The target is a TIR domain-containing protein from the rosids, a large group of flowering plants, and the stretch used here may be only one domain of it. TIR domains are best known as signalling modules, many of them in plant immune receptors.

Target sequence: MEAIKDSAATIAVISRRYADSRWCLEELARVVEYRKLLLPVFYQVDPSHVRKQKGPFEQDFLNLEERFGVEKVARWRRAMEKAGGISGWDSRIWE

The binder is a nanobody, a single antibody domain that usually grips its target with three loops, CDR1 to CDR3. Its residues are counted straight along the chain, not by an antibody numbering scheme.

Starting binder sequence: QVQLQESGGGLVQAGGSLRLSCAASGRTSSILVMGWFRQAPGKEREFVAAISWSDGSPKYVDSVKGRFTISRDNSKNTVYLEMNSLKPEDTAVYYCGAVPPGASYSVHLSDGFYWGQGTQVTVSS

Structure prediction before any mutation:
Amino acid sequence: MEAIKDSAATIAVISRRYADSRWCLEELARVVEYRKLLLPVFYQVDPSHVRKQKGPFEQDFLNLEERFGVEKVARWRRAMEKAGGISGWDSRIWE
Amino acid sequence: QVQLQESGGGLVQAGGSLRLSCAASGRTSSILVMGWFRQAPGKEREFVAAISWSDGSPKYVDSVKGRFTISRDNSKNTVYLEMNSLKPEDTAVYYCGAVPPGASYSVHLSDGFYWGQGTQVTVSS
Repeated sequence: MEAIKDSAATIAVISRRYADSRWCLEELARVVEYRKLLLPVFYQVDPSHVRKQKGPFEQDFLNLEERFGVEKVARWRRAMEKAGGISGWDSRIWE
Repeated sequence: QVQLQESGGGLVQAGGSLRLSCAASGRTSSILVMGWFRQAPGKEREFVAAISWSDGSPKYVDSVKGRFTISRDNSKNTVYLEMNSLKPEDTAVYYCGAVPPGASYSVHLSDGFYWGQGTQVTVSS
């Protein structure tokens, strides 16, 4: 978390593996909660799947809820929802 | 590895213009986004502008919209920042940054980015 406090902006590369580690989700949640400028790069994923935690993220979030409980994971879901709603870069059009 | 070299900084009067350049070398095919950040004395480094390496889509911080233009020339592996209507508040060290695709989690200004050494921009009143 030290790095988030030291910057005025965060660029988040959100890929299909983003929810594999709670570390990324914790960092994202803090960026959103601190109201820092967030610029997502949606790397080979659909922003609507990020916003809704569907597609490649669906099973990951179900697994996280089983491990950590729905209340804890709800914070991470809200962060993903906020990130997926930001006008960022969509790498699928770069292909 | 990607290496970044900034140029084009200097001293200019308020209302003036400068053009910054950032030349990338090395494994430049791995860059997703390149951009400019700035740090004034006693302040945190802040985002200025960034551009998609592939399609040229730009993003700007609100305080520079309409005054600054970011562009790229992929044939020269170079990103430019055209700064017009400069104000004393724009005085800072301007850093070029590049974001690779290997970062599958949050990338902060100091983590996961490639950074240049910075170029000083000073706007006098």

The site has three parts. At its center is a greasy patch of strands, including the target's Ala9, Ile11, Val13, Leu39 and Tyr43. On one side is a loop with two large aromatics, Trp89 and Trp94. On the other is a helix carrying Cys24 and Glu27. In the starting model, CDR1 and CDR2 covered the tryptophan loop, while CDR3 ran over the strands towards the helix.

All structures and binding results here were computed; none was measured in a laboratory. Each candidate was compared with the incumbent, the best design so far, and replaced it only if it was predicted to be better.

## Candidate 1: positions 32, 50 and 105

This candidate carried three mutations: leucine 32 to histidine, alanine 50 to aspartate and tyrosine 105 to serine. It was predicted to bind far more weakly, so the starting design remained the incumbent. Before the change, the binder's Leu32 packed against the target's Val13, Tyr43 and Trp94, Ala50 sat on Trp89, and Tyr105 met Cys24. The model could not place the new side chains reliably. Putting polar groups against a greasy surface may have been costly, but with three mutations at once, no single one can be blamed.

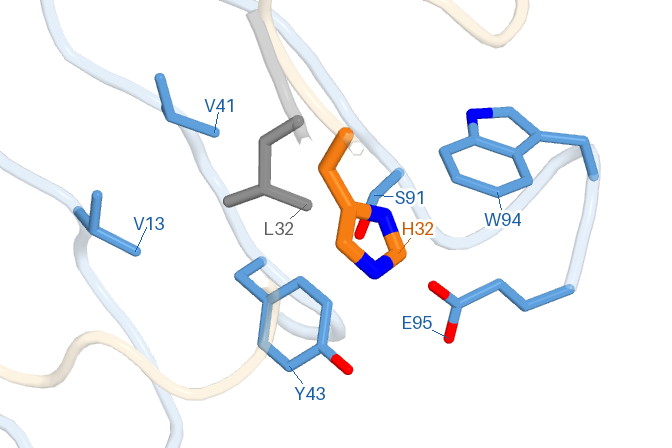
Leucine 32 to histidine, with the old side chain in gray, the new one in orange, and the target's Val13, Val41, Tyr43, Ser91, Trp94 and Glu95 in blue. These views use one predicted model apiece and draw its polar contacts as dashes; a bond that most other predictions lack is treated as absent in the text.

## Candidate 2: position 106

The mutation was serine 106 to tryptophan, in CDR3. It was predicted to be harmless, scoring level with the incumbent, which stayed. The serine had hydrogen-bonded to the target's Tyr18 and packed on Glu27. The tryptophan kept the contact with Glu27 and added Trp23, but the bond to Tyr18 was gone. Elsewhere, the binder's Lys59 lost its hydrogen bond to the backbone of Ser87. Extra aromatic surface may simply have offset the lost polar contacts.

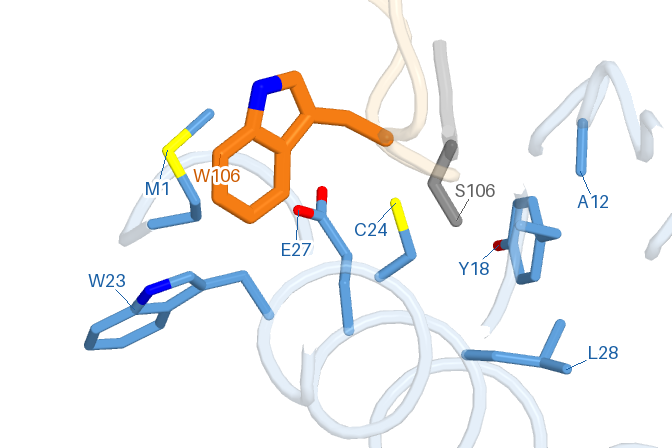
Serine 106 to tryptophan, with the target's Met1, Ala12, Tyr18, Trp23, Cys24, Glu27 and Leu28.

## Candidate 3: positions 33 and 108

Here valine 33 became phenylalanine in CDR1, and histidine 108 became phenylalanine in CDR3. Together they were predicted to impair binding severely, and the incumbent was kept. Val33 had packed on the target's Trp89, and His108 on Ala3 and Ile4, at the far end of the site. Neither phenylalanine could be placed with confidence. The larger side chain at 33 may have been too big for its place beside Trp89, though the pair does not show which mutation did the damage.

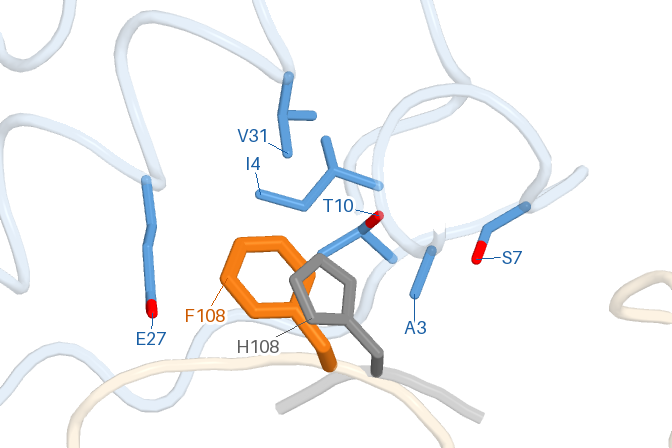
Histidine 108 to phenylalanine, with the target's Ala3, Ile4, Ser7, Thr10, Glu27 and Val31.

## Candidate 4: position 109

The mutation was leucine 109 to methionine, late in CDR3. It made next to no difference to predicted binding, and the incumbent held its place. The leucine had packed on the target's Ser7; the methionine let go of it and only brushed Glu27. Both side chains are greasy and similar in size, and the contact with Ser7 probably contributed little.

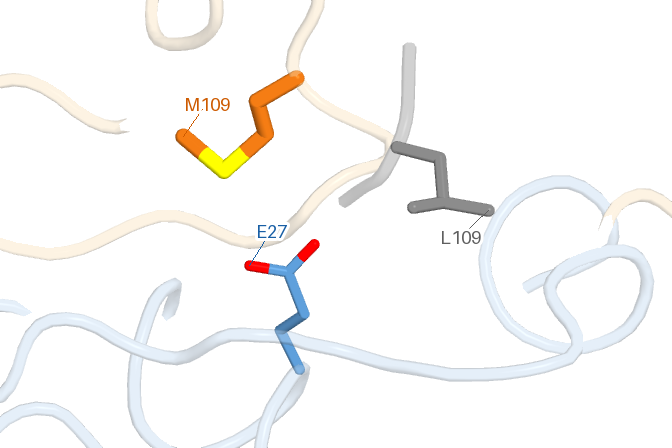
Leucine 109 to methionine near the target's Glu27, with the old binder laid onto the new pose.

## Candidate 5: positions 59 and 108

Lysine 59 was changed to tyrosine, at the edge of CDR2, alongside histidine 108 to phenylalanine. The pair scored plainly below the incumbent, which was retained. Lys59 had hydrogen-bonded to the backbone of the target's Ser87 while packing on Gly88 and Trp89. His108 had touched Ala3 and Ile4. The new contacts could not be read with confidence. Losing the lysine's positive charge and its hydrogen bond is one possible reason, but the change at 108 may have contributed as well.

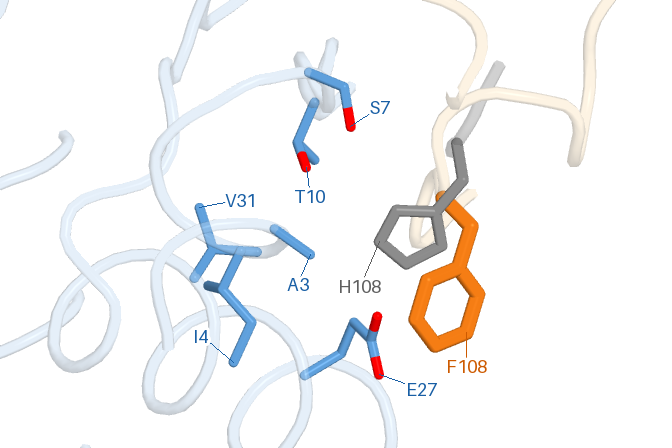
Histidine 108 to phenylalanine, as carried alongside lysine 59 to tyrosine, with the target's Ala3, Ile4, Ser7, Thr10, Glu27 and Val31.

## Candidate 6: positions 32 and 59

This time leucine 32 became asparagine and lysine 59 became aspartate. The combination was predicted to be very harmful, and the incumbent went on unchanged. It altered two anchors at once: Leu32, on the target's Val13, Tyr43 and Trp94, and Lys59, at Ser87, Gly88 and Trp89. No trustworthy contacts were modelled for either replacement. Asparagine is polar where the leucine was greasy, and aspartate reverses the lysine's charge; either could have hurt.

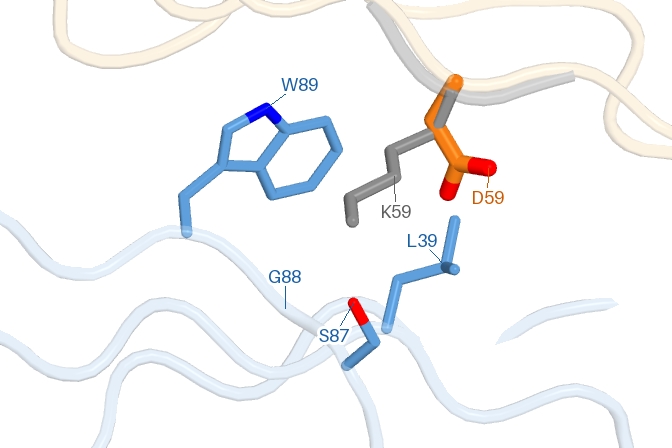
Lysine 59 to aspartate, with the variant laid onto the earlier design's pose and the target's Leu39, Ser87, Gly88 and Trp89 shown.

## Candidate 7: positions 32 and 105

Leucine 32 to asparagine appeared again, now with tyrosine 105 to arginine. Predicted binding fell a long way, so the incumbent was not replaced. Leu32 had covered the target's Val13, Tyr43 and Trp94, and Tyr105 had rested on Cys24. Neither new side chain settled into a dependable position. The arginine brought charge and bulk to a spot held by an aromatic ring, but the asparagine may account for part or all of the loss.

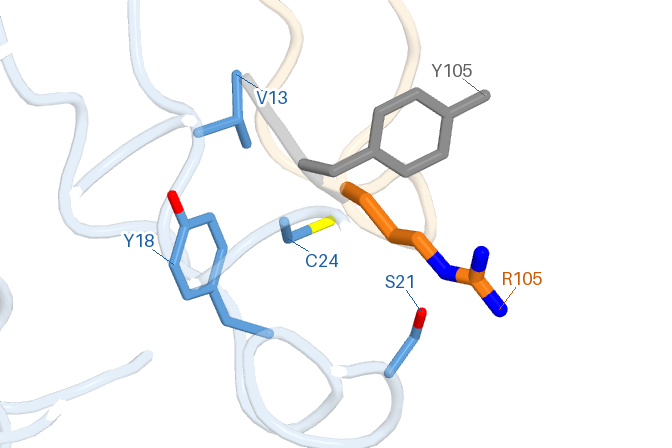
Tyrosine 105 to arginine, with the target's Val13, Tyr18, Ser21 and Cys24.

## Candidate 8: position 55

Aspartate 55 to isoleucine, in CDR2, was the only mutation. It was expected neither to help nor to hurt, and the incumbent stayed put. The aspartate had hydrogen-bonded to the target's Trp94 and packed on it. The isoleucine lost the bond but kept the packing, while the binder's Ser106 came away from Glu27. A greasy side chain suits a tryptophan surface, which may have made up for the missing bond.

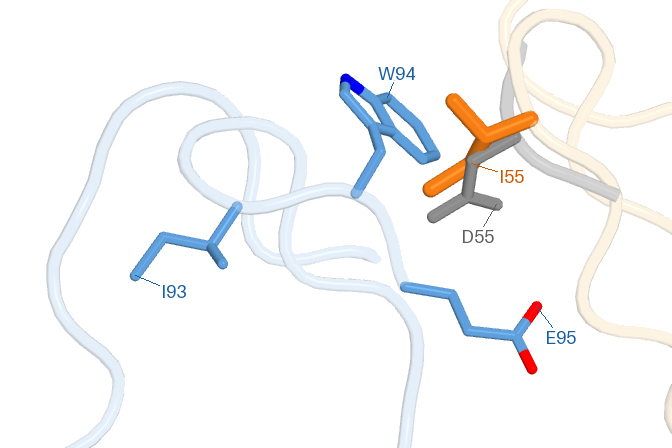
Aspartate 55 to isoleucine, with the target's Ile93, Trp94 and Glu95.

## Candidate 9: position 105

Tyrosine 105 was changed to tryptophan. The score barely moved, and the incumbent kept its position. In the model, though, the contacts multiplied. Where the tyrosine had met only the target's Cys24, the tryptophan packed on Thr10, Ala12, Tyr18, Cys24, Glu27 and Val31, and hydrogen-bonded to the backbone of Cys24. Ser106 lost its packing on Glu27, which seems a small price. The contacts do not explain why so much new surface brought no predicted gain.

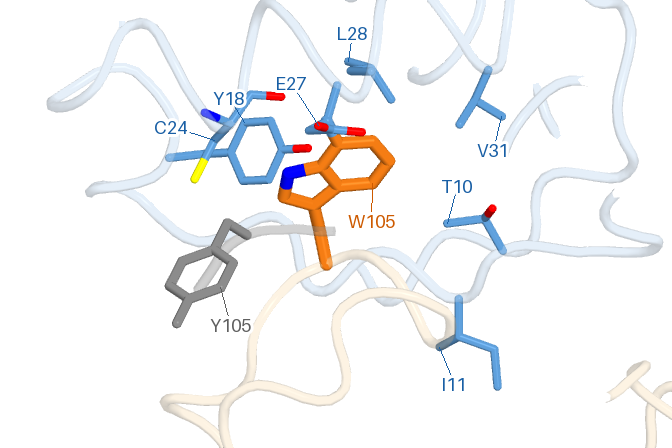
Tyrosine 105 to tryptophan, with the target's Thr10, Ile11, Tyr18, Cys24, Glu27, Leu28 and Val31.

## Candidate 10: positions 104 and 105

Serine 104 to aspartate was paired with tyrosine 105 to alanine. Predicted binding was about equal to the incumbent's, and there was no replacement. Asp104, like the serine before it, made only glancing contact, now with the target's Ser15 and Tyr18. Ala105 skimmed Tyr18 and Cys24 instead of packing on Cys24. Ser106 also lost Glu27, and His108 lost Ala3 and Ile4. Since the score held, these contacts near the helix and the start of the target's chain were probably worth little in this pose.

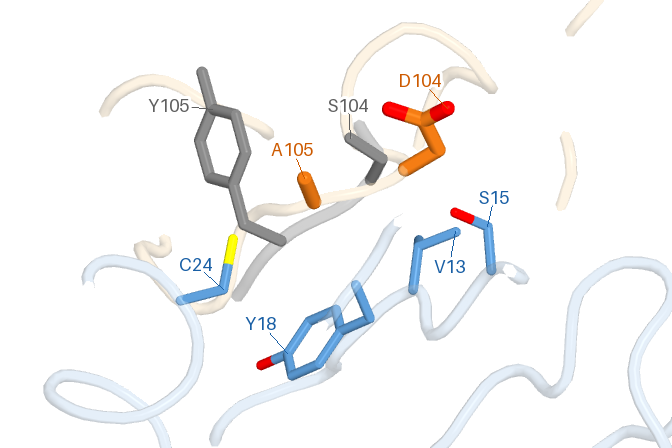
Serine 104 to aspartate and tyrosine 105 to alanine, with the target's Val13, Ser15, Tyr18 and Cys24.

## Candidate 11: position 32

Leucine 32 to asparagine was now tested alone. It was predicted to bind more weakly, by a plain margin, and the incumbent survived. This isolates the mutation: swapping Leu32 for asparagine was harmful without any partner. The leucine had packed on the target's Val13, Tyr43 and Trp94, while the asparagine had no reliable placement. A polar side chain probably fits poorly against those greasy and aromatic neighbors.

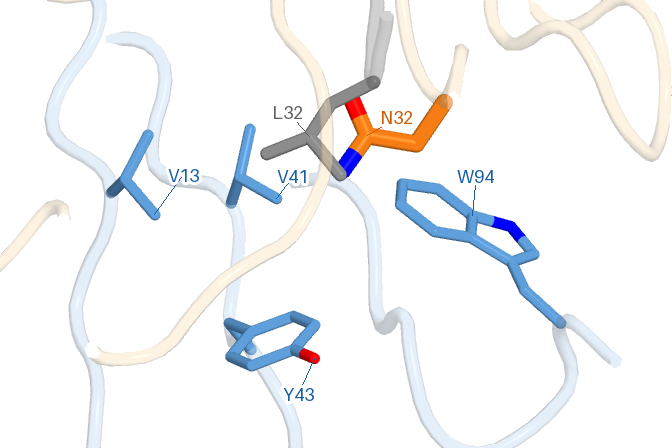
Leucine 32 to asparagine, with the target's Val13, Val41, Tyr43 and Trp94.

## Candidate 12: position 51

The mutation was isoleucine 51 to proline, in CDR2. It scored clearly below the incumbent, which carried on. Ile51 had only grazed the target's Trp89, so little direct contact was at stake, and the proline's own contacts could not be modelled securely. Proline restricts the backbone, and it may have disturbed the loop that positions its neighbors.

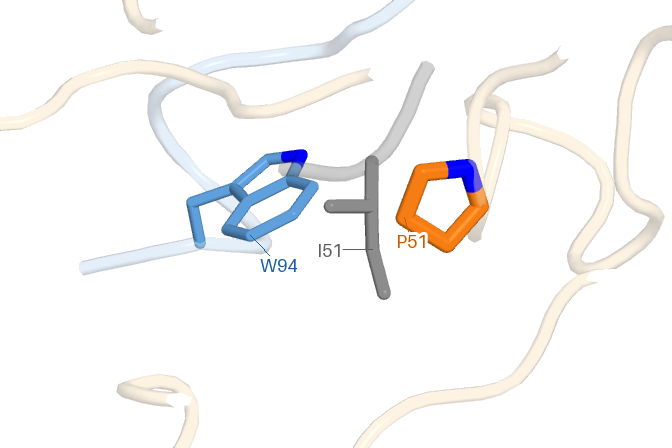
Isoleucine 51 to proline, with the target's Trp94.

## Candidate 13: position 52

Serine 52 was changed to glycine, also in CDR2. This was predicted to improve binding, and the glycine version became the incumbent. The serine had hydrogen-bonded to the target's Trp94 and packed on it; the glycine merely grazed Trp89. Leu32 gained packing on Val41, but Ser106 lost Glu27, and His108 lost Ala3 and Ile4. On balance contacts were lost, so they do not account for the gain.

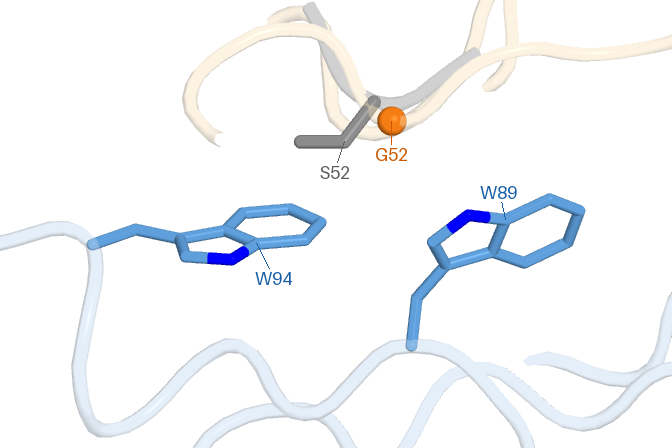
Serine 52 to glycine, with the target's Trp89 and Trp94.

## Candidate 14: positions 57, 103 and 104

Three mutations were added to the glycine version: serine 57 to lysine, alanine 103 to phenylalanine and serine 104 to threonine. The set was predicted to bind more tightly and became the new incumbent. The binder shifted on the target. Lys57 kept its backbone hydrogen bond to Trp89 and added a side-chain bond to the backbone of Gly88. Phe103, replacing an alanine that only touched Val13, packed on Arg17, Tyr18 and Cys24 and formed a backbone bond with Val13. Thr104 traded packing on Val13 for a hydrogen bond to Tyr18 and packing on Glu27. Asp55 gained Trp89 and the backbone of Asp90, though Leu32 and Ser54 lost Trp94. The phenylalanine's larger aromatic surface may have helped, but the three cannot be separated.

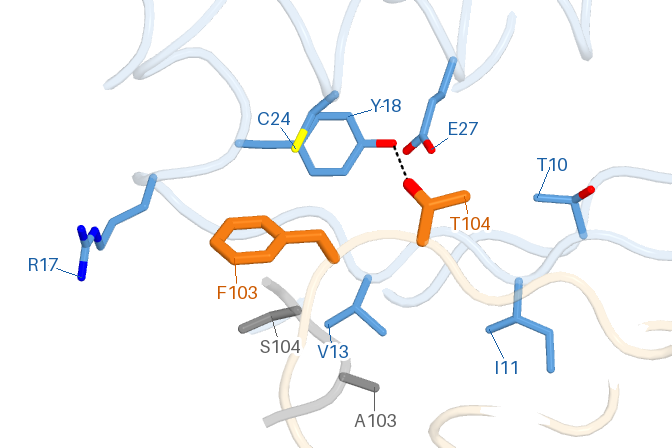
Alanine 103 to phenylalanine and serine 104 to threonine, with the old binder laid onto the new pose and the target's Thr10, Ile11, Val13, Arg17, Tyr18, Cys24 and Glu27 shown.

## Candidate 15: positions 106 and 108

Serine 106 to tyrosine came with histidine 108 to serine. The pair scored above the incumbent and took its place. In the shifted pose, Ser106 had only skimmed the target's Ala9 and Thr10; Tyr106 packed on Thr10 and Glu27. His108 had packed on Ala8, and Ser108 held no lasting contact. The tyrosine's greater size probably let it reach more of the target, although the share of each mutation is unknown.

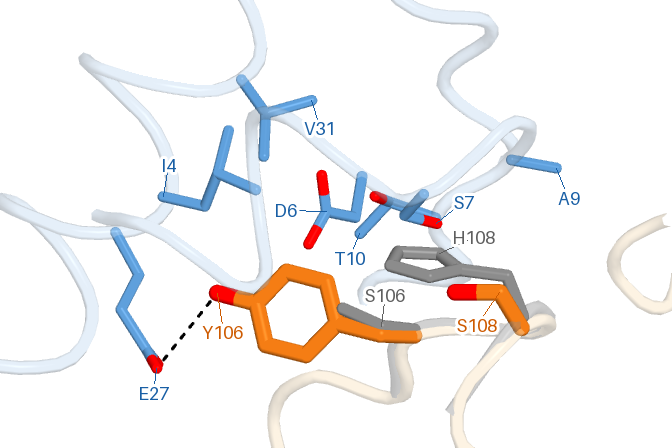
Serine 106 to tyrosine and histidine 108 to serine, with the target's Ile4, Asp6, Ser7, Ala9, Thr10, Glu27 and Val31.

## Candidate 16: positions 52 and 113

Glycine 52 became glutamate, and phenylalanine 113, at the end of CDR3, became leucine. Together they were predicted to be strongly harmful, leaving the incumbent in place. Glu52 touched the target's Trp89 as lightly as the glycine had. Leu113 lost the phenylalanine's packing on Ile11, and Phe37 lost Ile11 too. Asp55 and Lys59 dropped their hydrogen bonds to the backbones of Asp90 and Ser87. Leucine's smaller, non-aromatic side chain may have covered Ile11 less well, but the glutamate could also have been at fault.

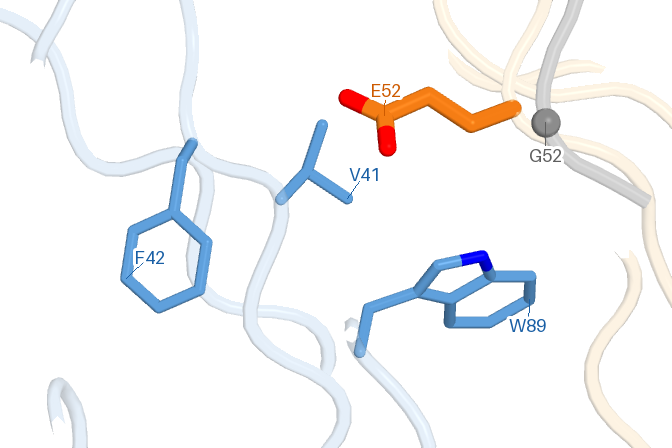
Glycine 52 to glutamate, with the target's Val41, Phe42 and Trp89.

## Candidate 17: position 55

The mutation was aspartate 55 to arginine. It was expected to hurt badly, and the incumbent stood. In the shifted pose, Asp55 had packed on the target's Trp89, Asp90 and Ile93, hydrogen-bonded to the backbone of Asp90 and shared a backbone bond with Ile93. The arginine kept no stable contact at all. It is much longer and oppositely charged, so it probably could not take over the aspartate's place.

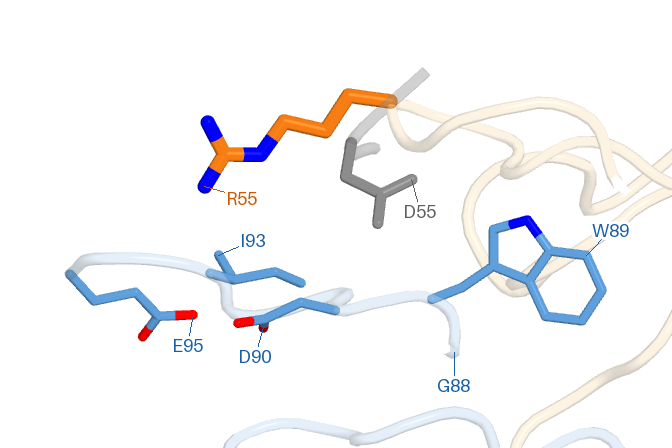
Aspartate 55 to arginine, with the target's Gly88, Trp89, Asp90, Ile93 and Glu95.

## Where the design ended

The overall best was candidate 15, predicted to bind far better than the starting design. It carried glycine 52, lysine 57, phenylalanine 103, threonine 104, tyrosine 106 and serine 108.

Final binder sequence: QVQLQESGGGLVQAGGSLRLSCAASGRTSSILVMGWFRQAPGKEREFVAAIGWSDGKPKYVDSVKGRFTISRDNSKNTVYLEMNSLKPEDTAVYYCGAVPPGFTYYVSLSDGFYWGQGTQVTVSS

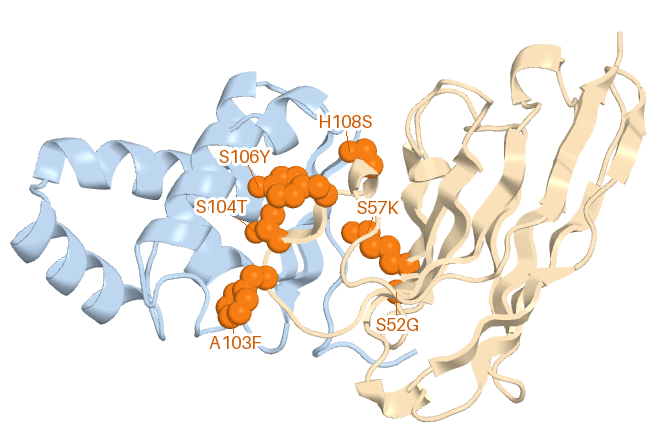
The whole final complex, with the target in pale blue, the binder in pale orange, and the side chains that differ from the start as orange spheres.

## What this target wants from a binder

Over the strands, the predictions favor greasy side chains. Leu32 is the best-supported case: asparagine was harmful even alone. Phe37, Val99 and Phe113 packed on the target's Ile11, and Phe113 is worth keeping, though its leucine swap was tested only beside another mutation.

At the tryptophan loop, they favor small or greasy residues facing Trp89, such as Val33 and Ala50, with hydrogen-bonding residues around them. Lys57 and Lys59 reached the backbones of Gly88 and Ser87. Both changes at 59 came with losses, but never alone. Glycine suited position 52, for reasons the contacts do not show. Asp55 could become isoleucine without cost in the original pose; after the shift, arginine there was very harmful, and isoleucine was not retested.

Towards the helix, they favor reach: Phe103 on Arg17, Tyr18 and Cys24, Thr104 bonded to Tyr18, and Tyr106 on Thr10 and Glu27. These arrived in groups, so their separate worth is uncertain, and bulk alone was no guarantee: tryptophan at 105 or 106 changed nothing in the original pose. Position 105 also tolerated alanine, paired with aspartate 104.

The predictions advise against polar replacements at 32 and proline at 51. They also urge caution with phenylalanine at 33 or 108, charge at 50 or 52, and loss of the lysine at 59, since each was seen only in a losing combination.